# Reading the interface of a minibinder against a ferredoxin domain

The starting design is a 68-residue helical minibinder that rests mainly its first and third helices against a (2Fe-2S) ferredoxin domain-containing protein from a Spirochaetales bacterium.

Target sequence: MNGRKIVIEVCMGSSCFSRGNKRNLELLQEYLRQENLEHLVDLRGRLCSGSCKKGPNITIDGHLYSGVTPSLLKTLLETLRNGKGTEHG

Starting design: PNYIDFFYALAKYDKDKDKEKVIAAAKELFAENPDALKEVRAYAEDFKDLPEYHKVLEDAVKELEKLA

Modelled complex:
């Protein structure tokens, strides 16, 4: 029970940041705050080298999502909210 | 380390142009772990192709260097 949170990692390398994760991070934090999910999610950013060229990457509970748009992010978050945990993506 | 607040400050910089929030968040990282200076320095270099963010990150590096 203790210590098991859903880990969401947002790639904040310059490529992912500029291609959409800047906005995605804002949306993600606001959603978690508004929906009172901050205690269930361990939200992390990565200081990676920024060599990712596949558009913005977000990992949820070890599952990599590439090219994450705000629309896709909202869908993923709604799925997360309904399950209060790991969702099959 | 709690890098998420730093990243959030940087993301909001696009809209609010509040360099001081980015610097404050970087200082919190450094207070928790002095190795954060090395990481923020490398991160600033990663942003060399995004001049506005590069400059903000370099300013944050300079402030951390004053604390080191």
């Amino acid at each position: 029970m203790n210590g098991r949170k859903i880990v969401i990692e947002v790639c904040m390398g310059s490529s992912c940041f500029s291609r959409g994760n800047k906005r995605n991070l804002e949306l993600l934090q606001e959603y978690l705050r508004q929906e009172n999910l901050e205690h269930l999610v361990d939200l992390r950013g990565r200081l990676c080298s920024g060599s990712c060229k596949k558009g913005p990457n977000i990992t949820i509970d070890g599952h990599l999502y590439s090219g994450v748009t705000p629309s896709l992010l909202k869908t993923l978050l709604e799925t997360l909210r309904n399950g209060k945990g790991t969702e099959h993506g | 380390p709690n890098y998420i607040d730093f990243f959030y400050a940087l993301a909001k910089y696009d809209k609010d142009k509040d360099k001081e929030k980015v610097i404050a968040a970087a200082k919190e990282l450094f207070a928790e772990n002095p190795d954060a200076l090395k990481e923020v320095r490398a991160y600033a270099e990663d942003f060399k192709d995004l001049p506005e963010y590069h400059k903000v990150l370099e300013d944050a590096v300079k402030e951390l260097e004053k604390l080191a």

The binder's first helix lies across target Met12, Leu25 and Leu47 and forms salt bridges with target Lys22 and Glu26. Its third helix meets target Met12, Ser14 and Phe17. All structures here are computed, and every effect on binding is an estimate untested by experiment. Each trial edits the parent sequence, meaning the best design so far.

## Trial 1: K12R

Would you expect K12R, in the first helix, to push affinity up or down?

Result: Up, by prediction. Binder Lys12 only grazes target Glu26, whereas Arg12 lies against it and forms a salt bridge. Arginine's longer reach and broader charged group probably suit this carboxylate. K12R is carried forward.

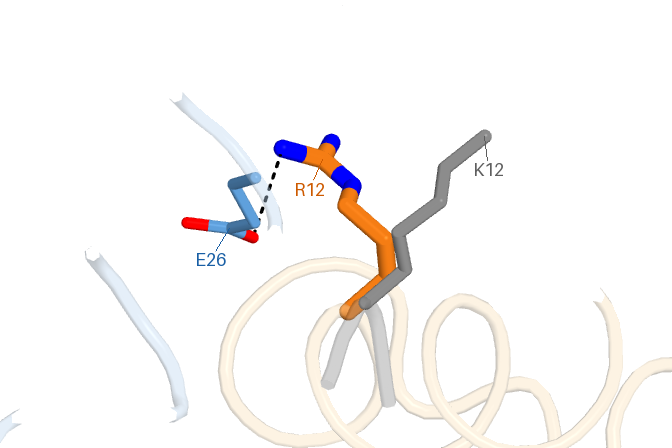
K12R beside target Glu26, with the old side chain gray, the new one orange and target residues blue. Only one of the repeated predictions is pictured each time, with dashes for its possible hydrogen bonds; some don't hold up in repeat predictions, and the text doesn't count them.

## Trial 2: Y8L

Does Y8L, also in the first helix, give tighter binding than the parent sequence?

Result: No, predicted binding is about as tight. Binder Tyr8 touches target Leu25, Glu26 and Gln29. Leucine keeps Leu25 and Gln29, which may be enough even though binder Arg12 loses its salt bridge. The parent sequence stays.

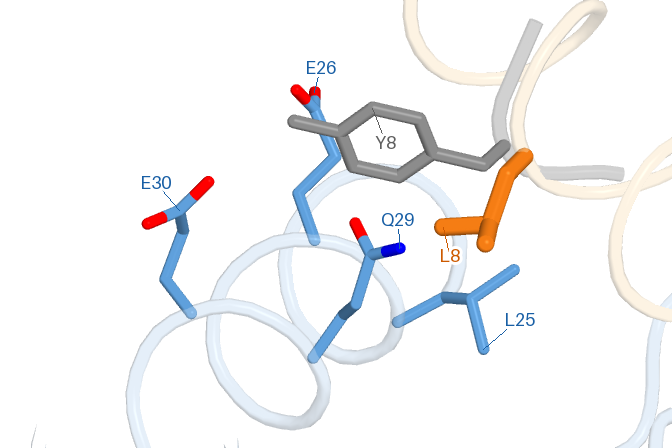
Y8L with target Leu25, Glu26, Gln29 and Glu30.

## Trial 3: Y8Q

Would passing over Y8Q mean missing a better binder?

Result: No, predicted binding declines. Glutamine keeps target Gln29 but leaves Leu25 and Glu26, and binder Arg12 again loses its salt bridge. Since the leucine variant tolerates losing that bridge, the missing hydrophobic contact with Leu25 is the likelier cause. Tyrosine stays.

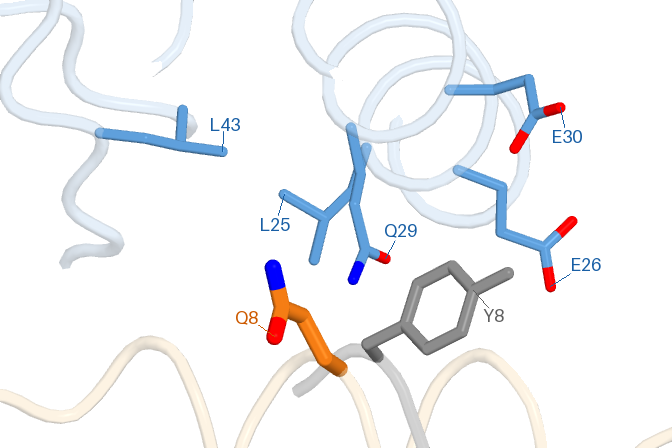
Y8Q with target Leu25, Glu26, Gln29, Glu30 and Leu43.

## Trial 4: Y53F

How should Y53F, in the fourth helix, rank against the parent sequence?

Result: Below it in predicted binding. Both rings rest on target Phe17, but phenylalanine lacks the hydroxyl that hydrogen-bonds to target Lys22. A polar ring tip may be more comfortable near that charge. The edit is set aside.

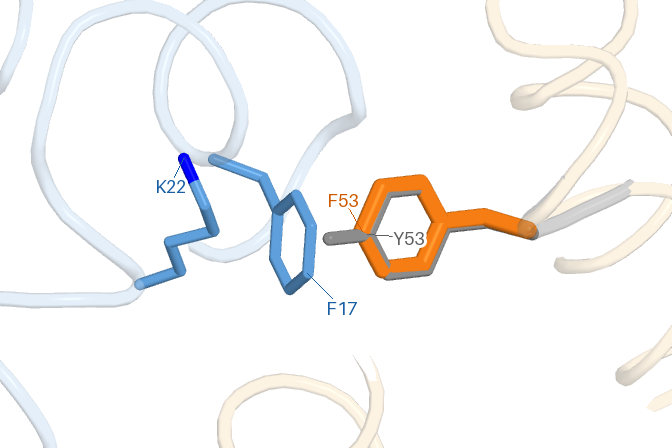
Y53F with target Phe17 and Lys22.

## Trial 5: F7M

How does F7M, in the first helix, affect the thermodynamic favorability of binding?

Result: It is predicted to be about unchanged. Flexible, nonpolar methionine covers target Met12, Gly45 and Leu47 as phenylalanine does, and adds Arg46, while binder Tyr53 loses its hydrogen bond. An aromatic ring seems unnecessary here, but with no gain the parent sequence stands.

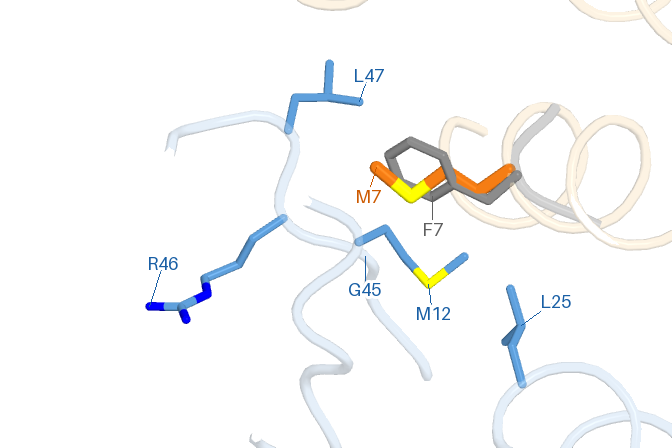
F7M with target Met12, Leu25, Gly45, Arg46 and Leu47.

## Trial 6: Y8H

Is Y8H likely to reinforce the interaction?

Result: No, it is expected to undermine it. Histidine hydrogen-bonds to target Gln29 but gives up Leu25 and Glu26. As with glutamine, a polar side chain appears a poor substitute for hydrophobic cover on Leu25. The binder keeps Tyr8.

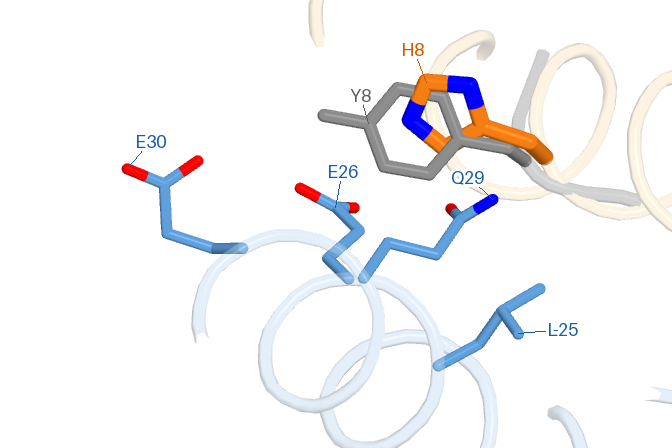
Y8H with target Leu25, Glu26, Gln29 and Glu30.

## Trial 7: P1E

In your view, does P1E, at the binder's amino terminus, move affinity up or down?

Result: Neither, the prediction suggests. Proline has no lasting contact with the target, and glutamate only brushes target Leu43. The position is probably too peripheral to matter much, and the edit is not kept.

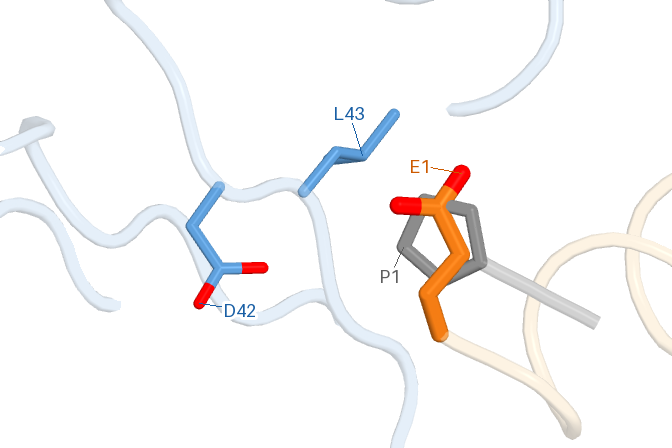
P1E with target Asp42 and Leu43.

## Trial 8: A11Y

With A11Y in its first helix, does the binder hold the target more tightly?

Result: No, far less tightly, as modeled. Binder Ala11 sits against target Lys22. Tyrosine also reaches target Leu25 and Glu26 and hydrogen-bonds to Gln29, but binder Tyr8 and Arg12 lose their hold on Glu26, salt bridge included. The bulky ring probably crowds its neighbors. Alanine stays.

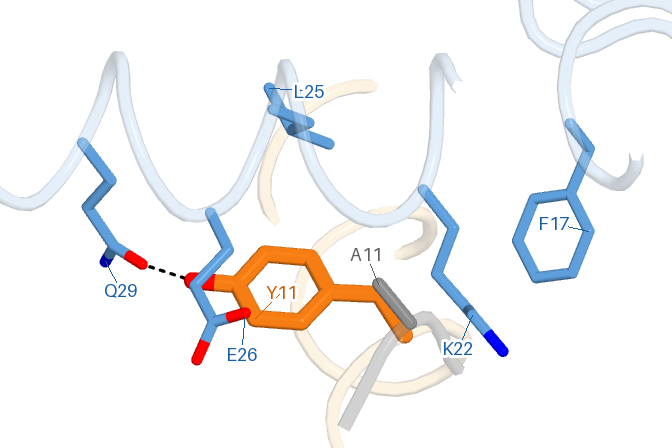
A11Y with target Phe17, Lys22, Leu25, Glu26 and Gln29.

## Trial 9: Y43L

If we left out Y43L, in the third helix, would we overlook a better binder?

Result: No, computed binding weakens. Binder Tyr43 lies against target Met12 and Leu47 and hydrogen-bonds to the Met12 backbone. Shorter and without a hydroxyl, leucine retains only Leu47, which plausibly explains the decline. The parent sequence is unchanged.

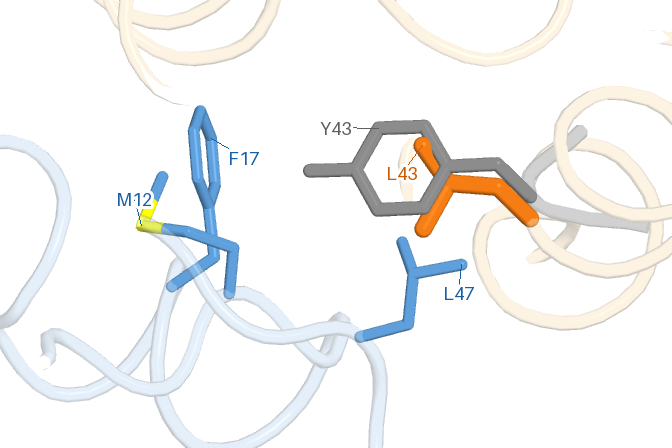
Y43L with target Met12, Phe17 and Leu47.

## Trial 10: F47A

Where does F47A, in the third helix, rank relative to the parent sequence?

Result: Far below it in predicted binding. Binder Phe47 covers target Gly13, Ser14 and Phe17, while alanine makes no persistent contact. Binder Asn2 gains hydrogen bonds to the target backbone, but these apparently cannot repay the loss of the ring. The edit is discarded.

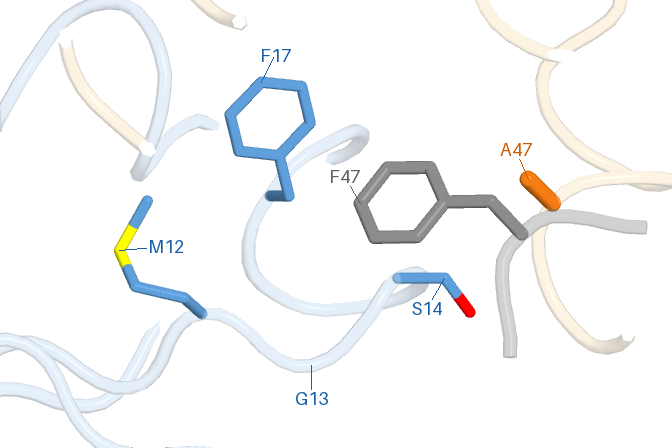
F47A with target Met12, Gly13, Ser14 and Phe17.

## Trial 11: F47I

What does F47I do to the favorability of binding?

Result: It goes down in the prediction. Isoleucine reaches target Ser14 and Phe17 but misses Gly13, and the backbone of binder Asp46 loses its hydrogen bond to Ser14. The penalty is milder than with alanine, suggesting that this patch rewards a broad nonpolar surface. Phenylalanine stays.

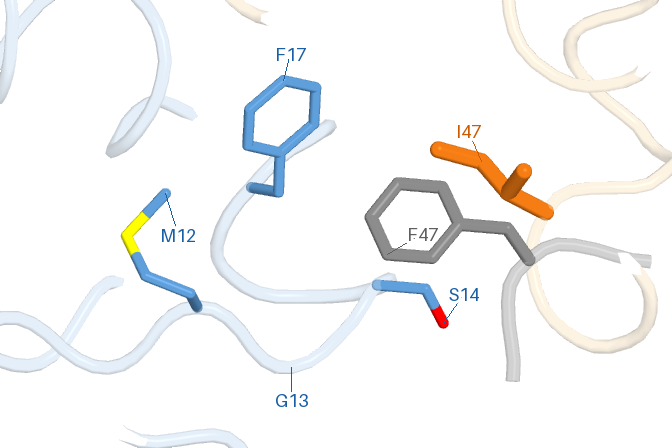
F47I with target Met12, Gly13, Ser14 and Phe17.

## Trial 12: F7L

Is the interaction likely to be strengthened by F7L?

Result: Yes, it is predicted to strengthen. Leucine touches target Met12, Gly45 and Leu47, just as phenylalanine does, so those contacts do not explain the gain. Target Lys22 now hydrogen-bonds to the backbone of binder Ala11 in place of binder Tyr53, perhaps because a smaller side chain lets the helix settle differently. F7L joins K12R in the parent sequence.

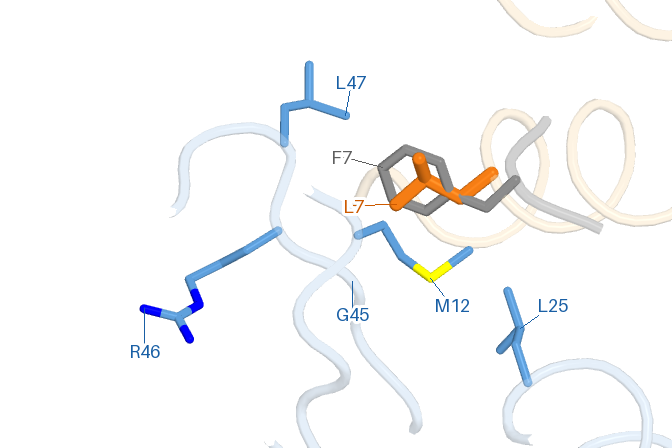
F7L with target Met12, Leu25, Gly45, Arg46 and Leu47.

## Trial 13: L7T

Which way, if either, do you think L7T shifts affinity?

Result: Up, as computed. Threonine keeps target Met12 and releases Gly45 and Leu47. Meanwhile, binder Asn2 hydrogen-bonds to the backbones of target Leu43 and Gly45, and binder Tyr3 pairs backbone to backbone with Gly45. The compact side chain may make room for the binder's amino-terminal loop to dock. L7T is carried forward.

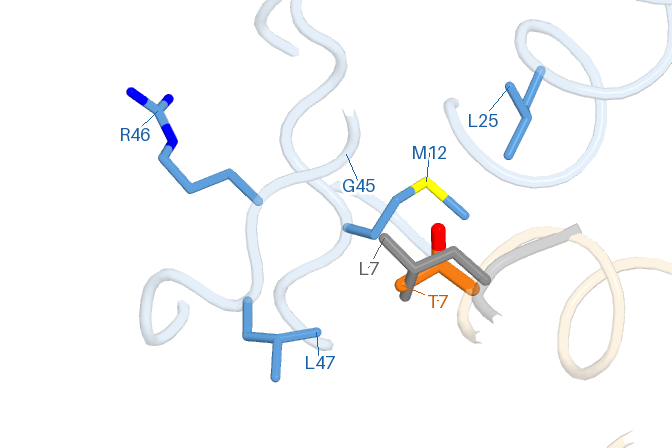
L7T with target Met12, Leu25, Gly45, Arg46 and Leu47.

## Trial 14: D46Q

Would skipping D46Q, in the third helix, cost us a better binder?

Result: No, it is predicted to bind about the same. Binder Asp46 hydrogen-bonds with target Ser14 and rests against Ser14 and Ser49. Glutamine loses that packing but keeps part of the hydrogen bonding and adds a bond to the backbone of target Leu47. The changes seem to balance, and aspartate remains.

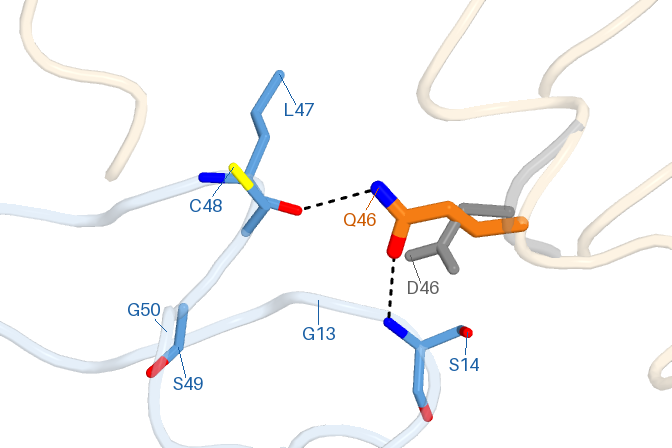
D46Q with target Gly13, Ser14, Leu47, Cys48, Ser49 and Gly50.

## Trial 15: T7P

How would you rank T7P against the parent sequence?

Result: Far below it in modeled binding. Proline retains threonine's contact with target Met12 and adds Leu47, but binder Asn2 loses its hydrogen bond to target Gly45, and binder Ile4 loses contact there too. Proline lacks a backbone amide hydrogen and may distort the first helix, unseating the adjoining loop. Threonine stays.

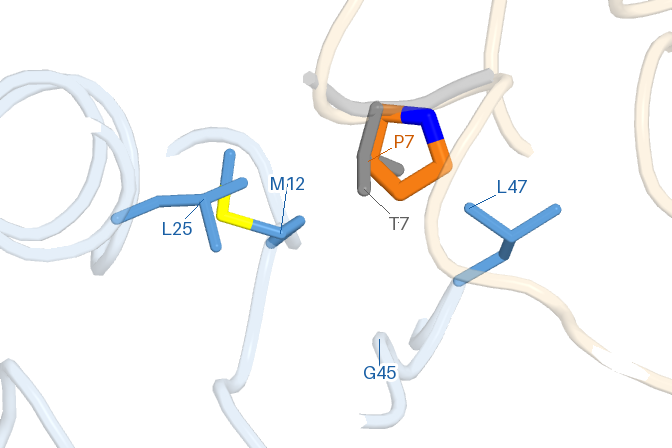
T7P with target Met12, Leu25, Gly45 and Leu47.

## Trial 16: E39I

Should we expect E39I, in the third helix, to reinforce the interaction?

Result: No, it is predicted to weaken it greatly. Binder Glu39 only skims target Leu47, and isoleucine makes no stable contact, so direct contacts hardly explain so large a drop. Binder Asn2 and Ile4 lose interactions with target Gly45, and binder Tyr3 leaves Leu47, suggesting an indirect shift in how the binder sits. The edit is not kept.

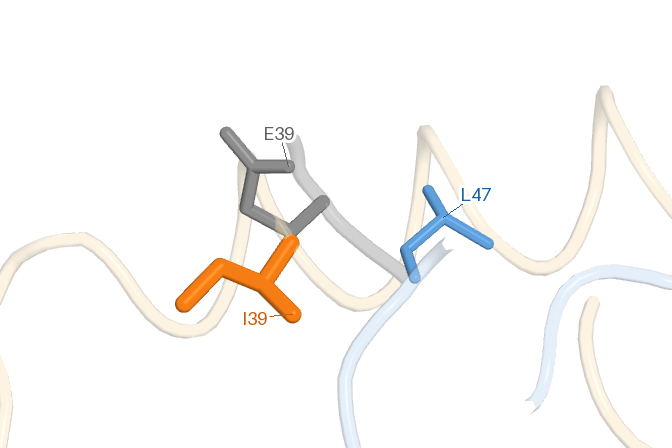
E39I with target Leu47.

## The final design and what the target wants

The best design carries K12R and F7T, the latter reached by way of leucine. It is predicted to bind far better than the starting design, with a confidently modeled interface.

Final design: PNYIDFTYALARYDKDKDKEKVIAAAKELFAENPDALKEVRAYAEDFKDLPEYHKVLEDAVKELEKLA

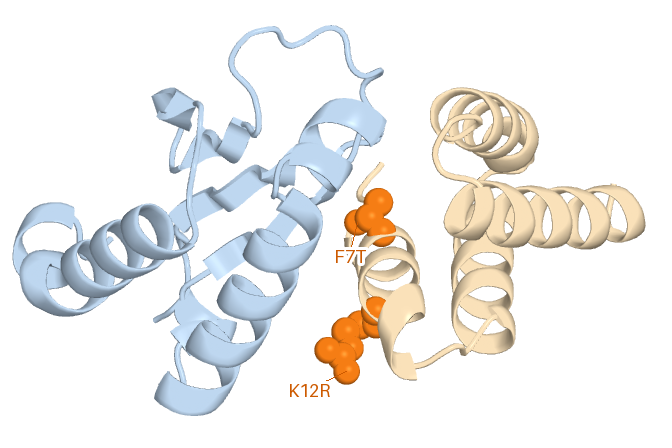
The final complex, with the target pale blue, the binder pale orange and side chains that differ from the start as orange spheres.

The predictions favor aromatic binder residues around target Met12 to Phe17: Phe47 for broad cover, Tyr43 for packing and a hydrogen bond to the target backbone, and Tyr53 against Phe17. Tyrosine outranks phenylalanine at binder position 53, although its hydrogen bond to target Lys22 is absent from the final design. At binder position 46, aspartate or glutamine can hydrogen-bond to target Ser14.

In the binder's first helix, they favor compact threonine at position 7, with the preceding loop bonded to the backbones of target Leu43 and Gly45. Position 8 does best with tyrosine or leucine against target Leu25, position 11 with small alanine, and position 12 with arginine facing target Glu26.

They disfavor proline at binder position 7, glutamine or histidine at 8, a bulky ring at 11, isoleucine in place of Glu39, and smaller aliphatic side chains at 43 or 47. Extra contacts at an edited position can come with weaker predicted binding, so judge each edit by what happens across the whole interface.